User: A phenylalanine near the tip of a helix stands out on this target, a DUF3006 domain-containing protein from Bacillota. What surrounds it when this minibinder docks?

Target: MKYTIDRFEGKWAVCEGENGKMVNIEKSKLPKSARAGDVIVQENGQFRVNKKETEKRRKEIEELMSEIFEK

Starting binder: GLSKKEEKELVKMLSKKIEKIVKEFFRLGEISLEKRKKVMEVLNEARKNAKPLMEFINFMRKRRKKKYKSPDERFEHYRNVLLEYVDEKLQQQ

Reply: That is target F69, which forms a hydrophobic strip with I61, L64, M65 and I68. Binder helices 1, 3 and 4 gather around it, while helices 1 and 2 reach the target's strands near D6. All structures and binding verdicts here come from computed models, not measurements.

User: Take each mutation on the best binder so far, our baseline. Is the R27->Q variant a weaker or stronger partner?

Reply: Weaker, the prediction says. Binder R27, on helix 1, forms salt bridges with target D6 and E16. Glutamine hydrogen-bonds to target D6 and R57, but neutral bonds apparently cannot replace the charge pairing.

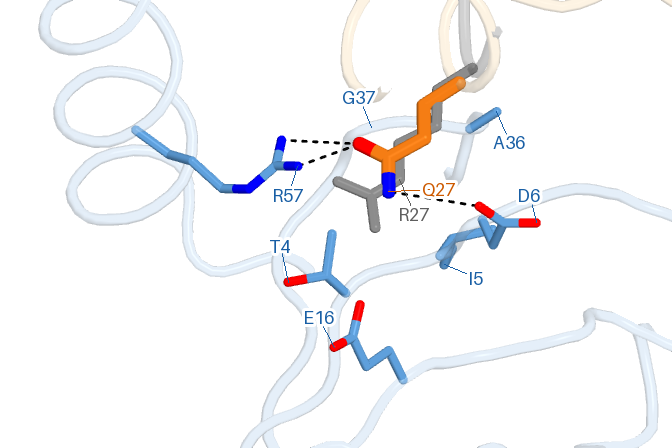
R27->Q near target D6, E16 and R57, with the old side chain gray, the new one orange and target residues blue. In every panel, a dashed line is a polar contact in that particular model; the text counts only contacts that most of the models share.

User: Which direction does binding move with I21->T + E30->L + R74->M?

Reply: Sharply downward in the model. On helix 1, position 21 keeps target M65 but lets go of L64 and F69. On helix 4, methionine cannot make R74's polar links to target E62, S66 and E70. Either loss could matter, whereas loop residue E30 hardly engages the target.

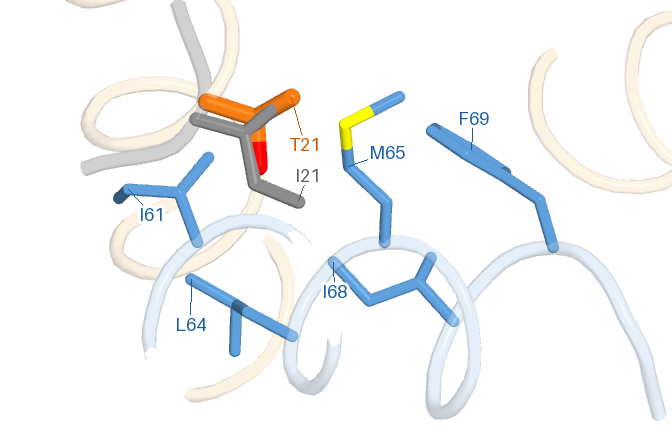
I21->T beside target L64, M65 and F69.

User: Does E24->Y + P52->S + E84->K compromise recognition?

Reply: No, predicted recognition improves, making this the baseline. Position 24, on helix 1, trades a salt bridge with target R57 for a ring lying against R58 and I61. That may extend the hydrophobic cover, but the other mutations, though away from the target, could contribute.

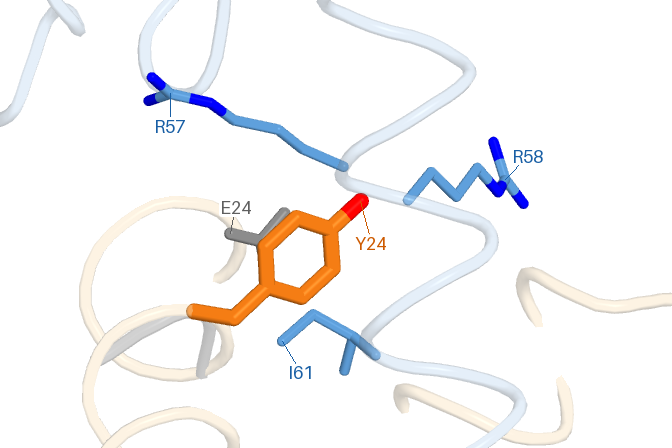
E24->Y beside target R57, R58 and I61.

User: Would L33->K + R64->W + F75->Q help or hurt?

Reply: Hurt badly, by prediction. Tryptophan in the binder's loop spreads over target M65, S66 and F69 but loses a hydrogen bond to E70's backbone. Position 33 leaves target R7, and position 75 on helix 4 abandons I61, E62 and M65. These losses seem to outweigh the added packing.

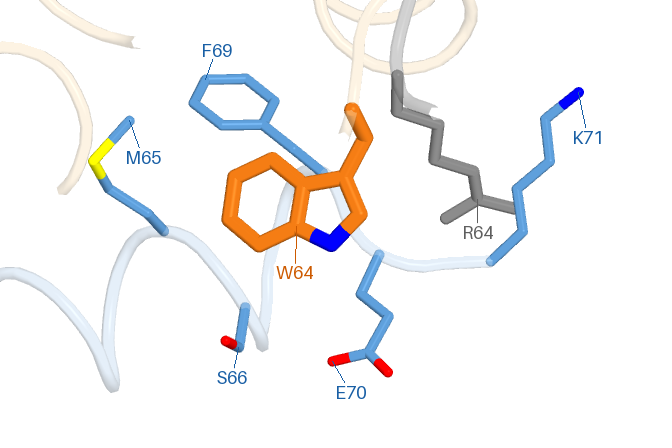
R64->W beside target M65, S66, F69 and E70.

User: Can you tell me whether L33->I alone damages the interface?

Reply: No, binding is expected to hold. Both of these similar side chains rest against target R7 from helix 2. The baseline keeps leucine.

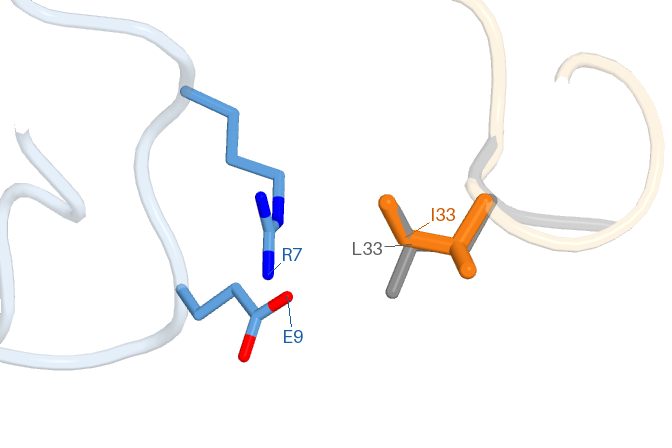
L33->I near target R7 and E9.

User: Does R36->W leave affinity intact?

Reply: No, predicted affinity drops steeply. Binder R36, on helix 2, pairs with target D6, while tryptophan finds no lasting contact. Binder K23 also loses its salt bridge to target E16, suggesting that the strand side of the interface loosens.

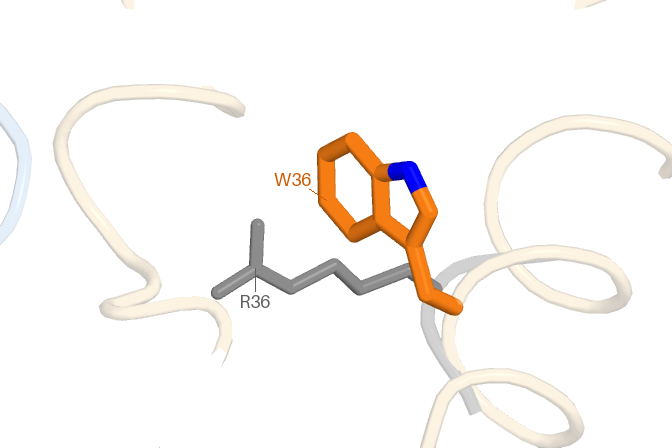
R36->W, with the old binder laid onto the new pose and no target residue near enough to draw.

User: Is I18->F + Y24->Q + R27->H a weaker or stronger partner?

Reply: Much weaker, it appears from the model. Along helix 1, F18 only grazes target I68, where isoleucine nestles. Q24 exchanges packing with target R58 for a hydrogen bond to R57, and H27 lacks arginine's salt bridges. The blame cannot be divided here.

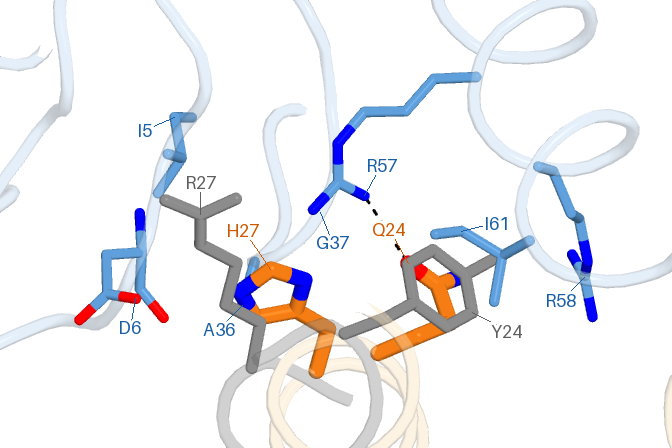
R27->H and Y24->Q near target D6, R57, R58 and I61.

User: Which way does binding move with L28->R?

Reply: Upward, as computed, and this becomes the baseline. Leucine on helix 1 merely brushes target A36. Arginine hydrogen-bonds to that residue's backbone and pairs with target D38, which evidently outweighs having target R35's positive charge nearby.

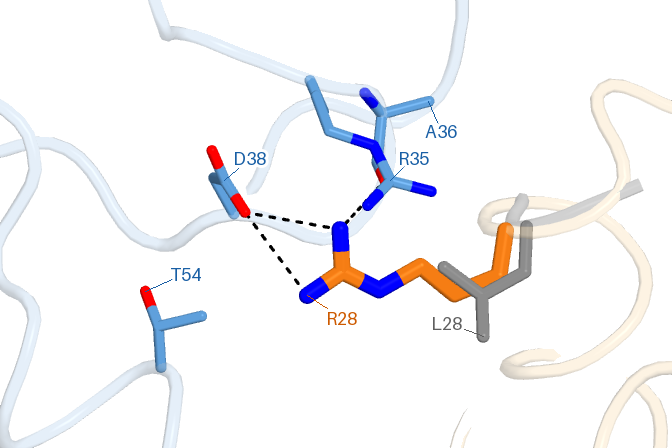
L28->R beside target R35, A36 and D38.

User: Does I21->D + E30->L + R36->G compromise recognition?

Reply: Yes, predicted recognition suffers severely. No reliable docking emerges, so the new contacts are unknown. Plausibly, aspartate's charge fits poorly where I21 meets the hydrophobic strip, and glycine has no side chain to pair with target D6.

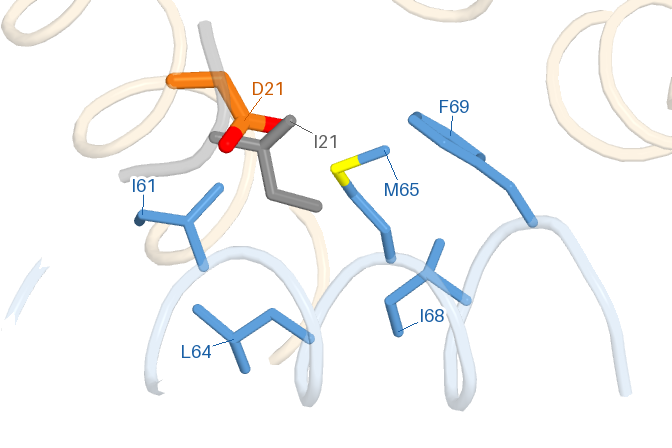
I21->D near target L64, M65 and F69, with the variant laid onto the earlier design's pose.

User: Would R27->H by itself help or hurt?

Reply: Hurt considerably, the model indicates. Histidine hydrogen-bonds to target D6 and R57, but being short and mostly neutral, it forms no salt bridge with D6 or E16. Binder R28 also parts from target D38.

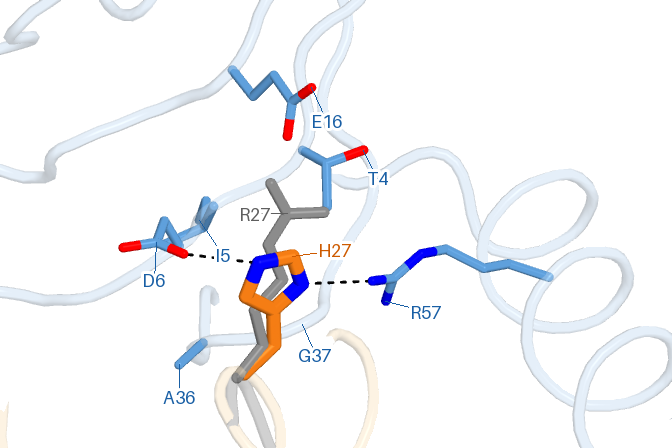
R27->H near target D6, E16 and R57.

User: Can you say whether R28->E + E30->Q + P71->L damages the interface?

Reply: Yes, predicted binding falls a long way. With its charge reversed, position 28 leaves target A36 and D38 for R7 and F8, a likely cost. Q30 makes no lasting contact, and L71's new packing against target R58 and E62 does not rescue the variant.

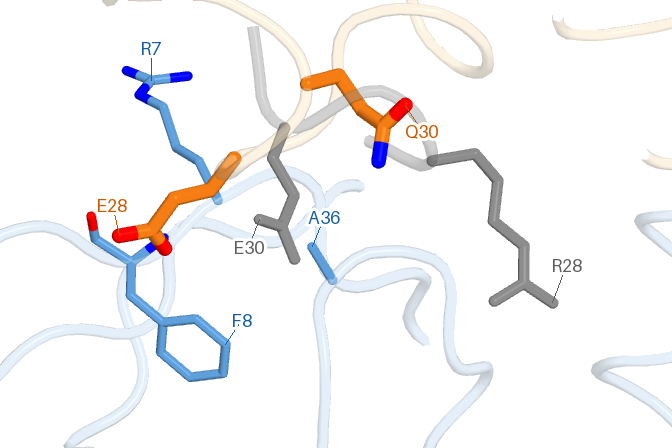
R28->E and E30->Q near target R7, F8 and A36, with the old binder laid onto the new pose.

User: Does L33->F + R36->K + R74->L leave affinity intact?

Reply: No, modelled affinity drops heavily. F33 still meets target R7, and K36 still pairs with D6, though without the backbone hydrogen bond. L74 keeps only target M65, losing E62, S66 and E70. That looks like the largest loss, but it is not isolated.

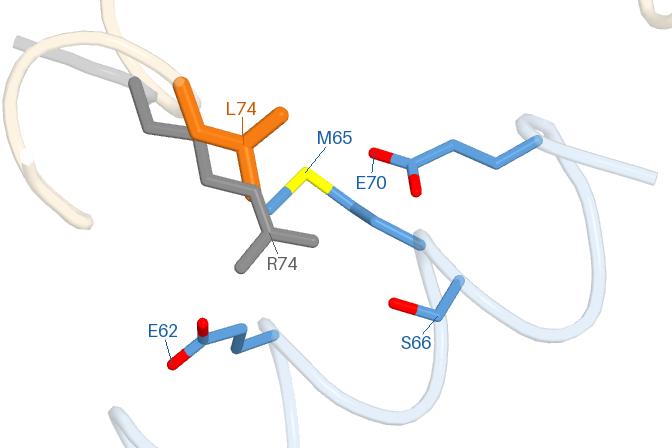
R74->L beside target E62, M65, S66 and E70.

User: Is Y24->F + F56->D + R64->I a weaker or stronger partner?

Reply: Weaker, by prediction. F24 retains tyrosine's contacts and adds target M65, while binder position 64 shifts from target E70 to F69. Aspartate at 56 removes a helix 3 ring from target F69, which may be the main cost.

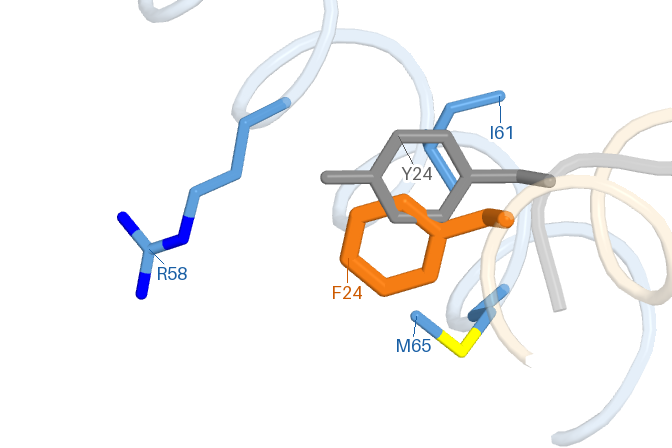
Y24->F beside target R58, I61 and M65.

User: Where does binding go with R27->M + L33->F + D72->N?

Reply: Far downward, the model says. Methionine lies against target T4 and D6 but has no charge for D6 or E16, echoing the other replacements of R27. F33 keeps target R7, and position 72 gives up only a glancing contact with target R35.

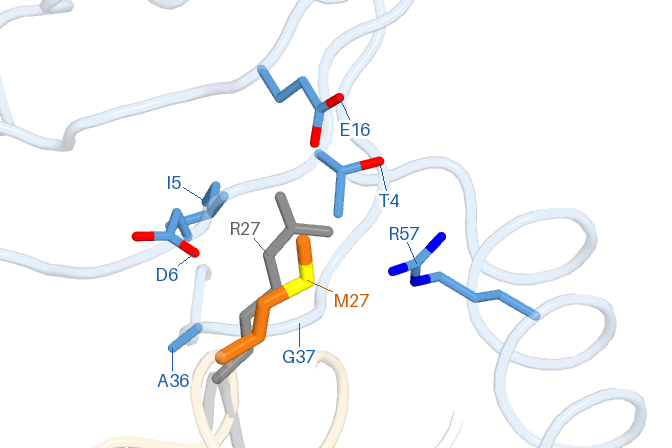
R27->M near target T4, D6 and E16.

User: Does Y78->S compromise recognition?

Reply: No, predicted recognition is about the same. Tyrosine on helix 4 covers target M65 and F69 and hydrogen-bonds to E70, whereas serine scarcely reaches the strip. Binder I18 picks up target F69, but the contacts do not really explain the tolerance. The baseline keeps tyrosine.

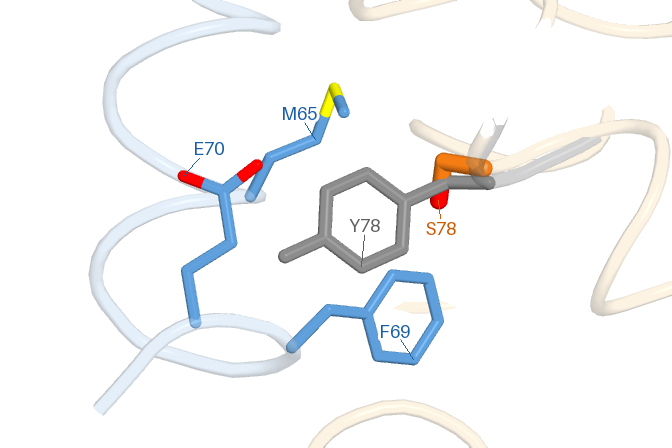
Y78->S near target M65, F69 and E70.

User: Would R27->Y help or hurt?

Reply: Hurt greatly, as modelled. Tyrosine preserves the packing with target T4, D6 and G37 and hydrogen-bonds to E16, yet the salt bridges vanish, as do binder R28's links to target A36 and D38. Filling the space without the charge seems insufficient.

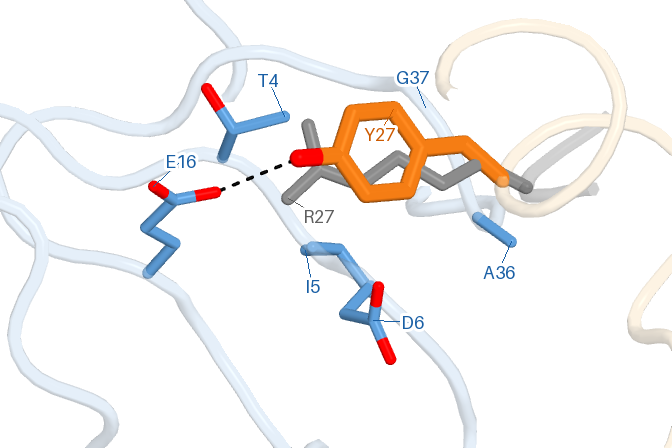
R27->Y near target T4, D6, E16 and G37.

User: Could you tell me whether L33->Y + M60->V + R61->V damages the interface?

Reply: Yes, binding is predicted to suffer badly. Y33 still meets target R7, and both valines on helix 3 still touch target F69. However, V61 cannot make arginine's hydrogen bond to the target's I68 backbone. Valine's weak helix preference might also contribute.

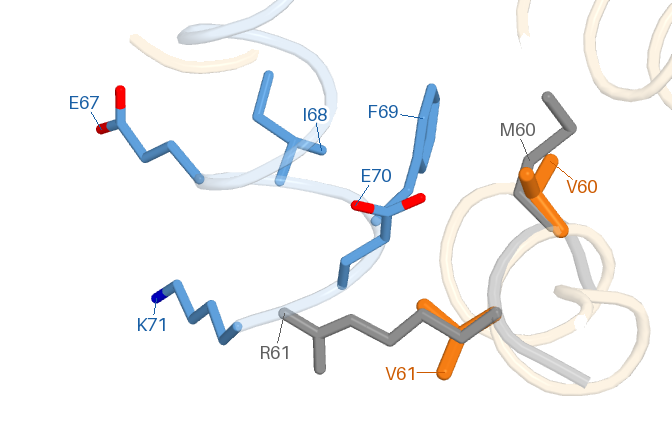
R61->V and M60->V near target I68 and F69.

User: Which design comes out best overall?

Reply: The one carrying E24->Y + L28->R + P52->S + E84->K. Its modelled interface is confident, and its predicted binding is far better than the starting binder's.

Final binder: GLSKKEEKELVKMLSKKIEKIVKYFFRRGEISLEKRKKVMEVLNEARKNAKSLMEFINFMRKRRKKKYKSPDERFEHYRNVLLKYVDEKLQQQ

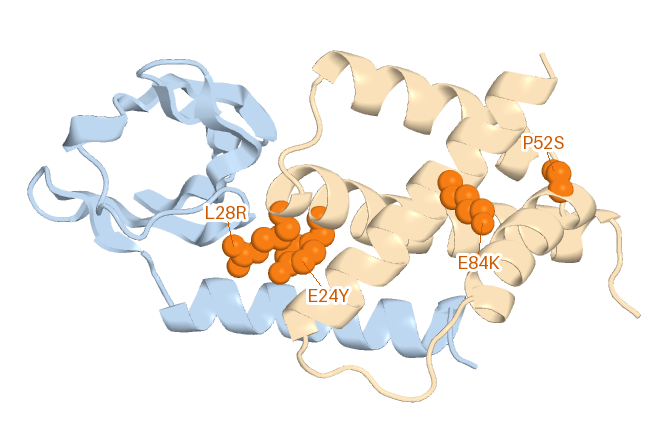
The final complex, with the target pale blue, the binder pale orange and side chains differing from the start as orange spheres.

User: So what does this target want from a binder?

Reply: The predictions favor positive charge facing its acidic residues and hydrophobic cover over its helix. The clearest evidence, from single mutations, supports binder R27 for target D6 and E16, R36 for D6, and R28 for D38 and the A36 backbone.

Combined mutations suggest, less firmly, keeping binder I21, F56 and F75 on the hydrophobic strip, with an aromatic ring at 24 beside target R58 and I61. They also support binder R61 and R74 for polar links along the strip's edge. Binder position 33 accepts isoleucine, and 78 accepts serine.

The models disfavor replacing R27 with a neutral side chain, swapping R36 for tryptophan, and, more tentatively, putting small polar or acidic residues at 21 or 56.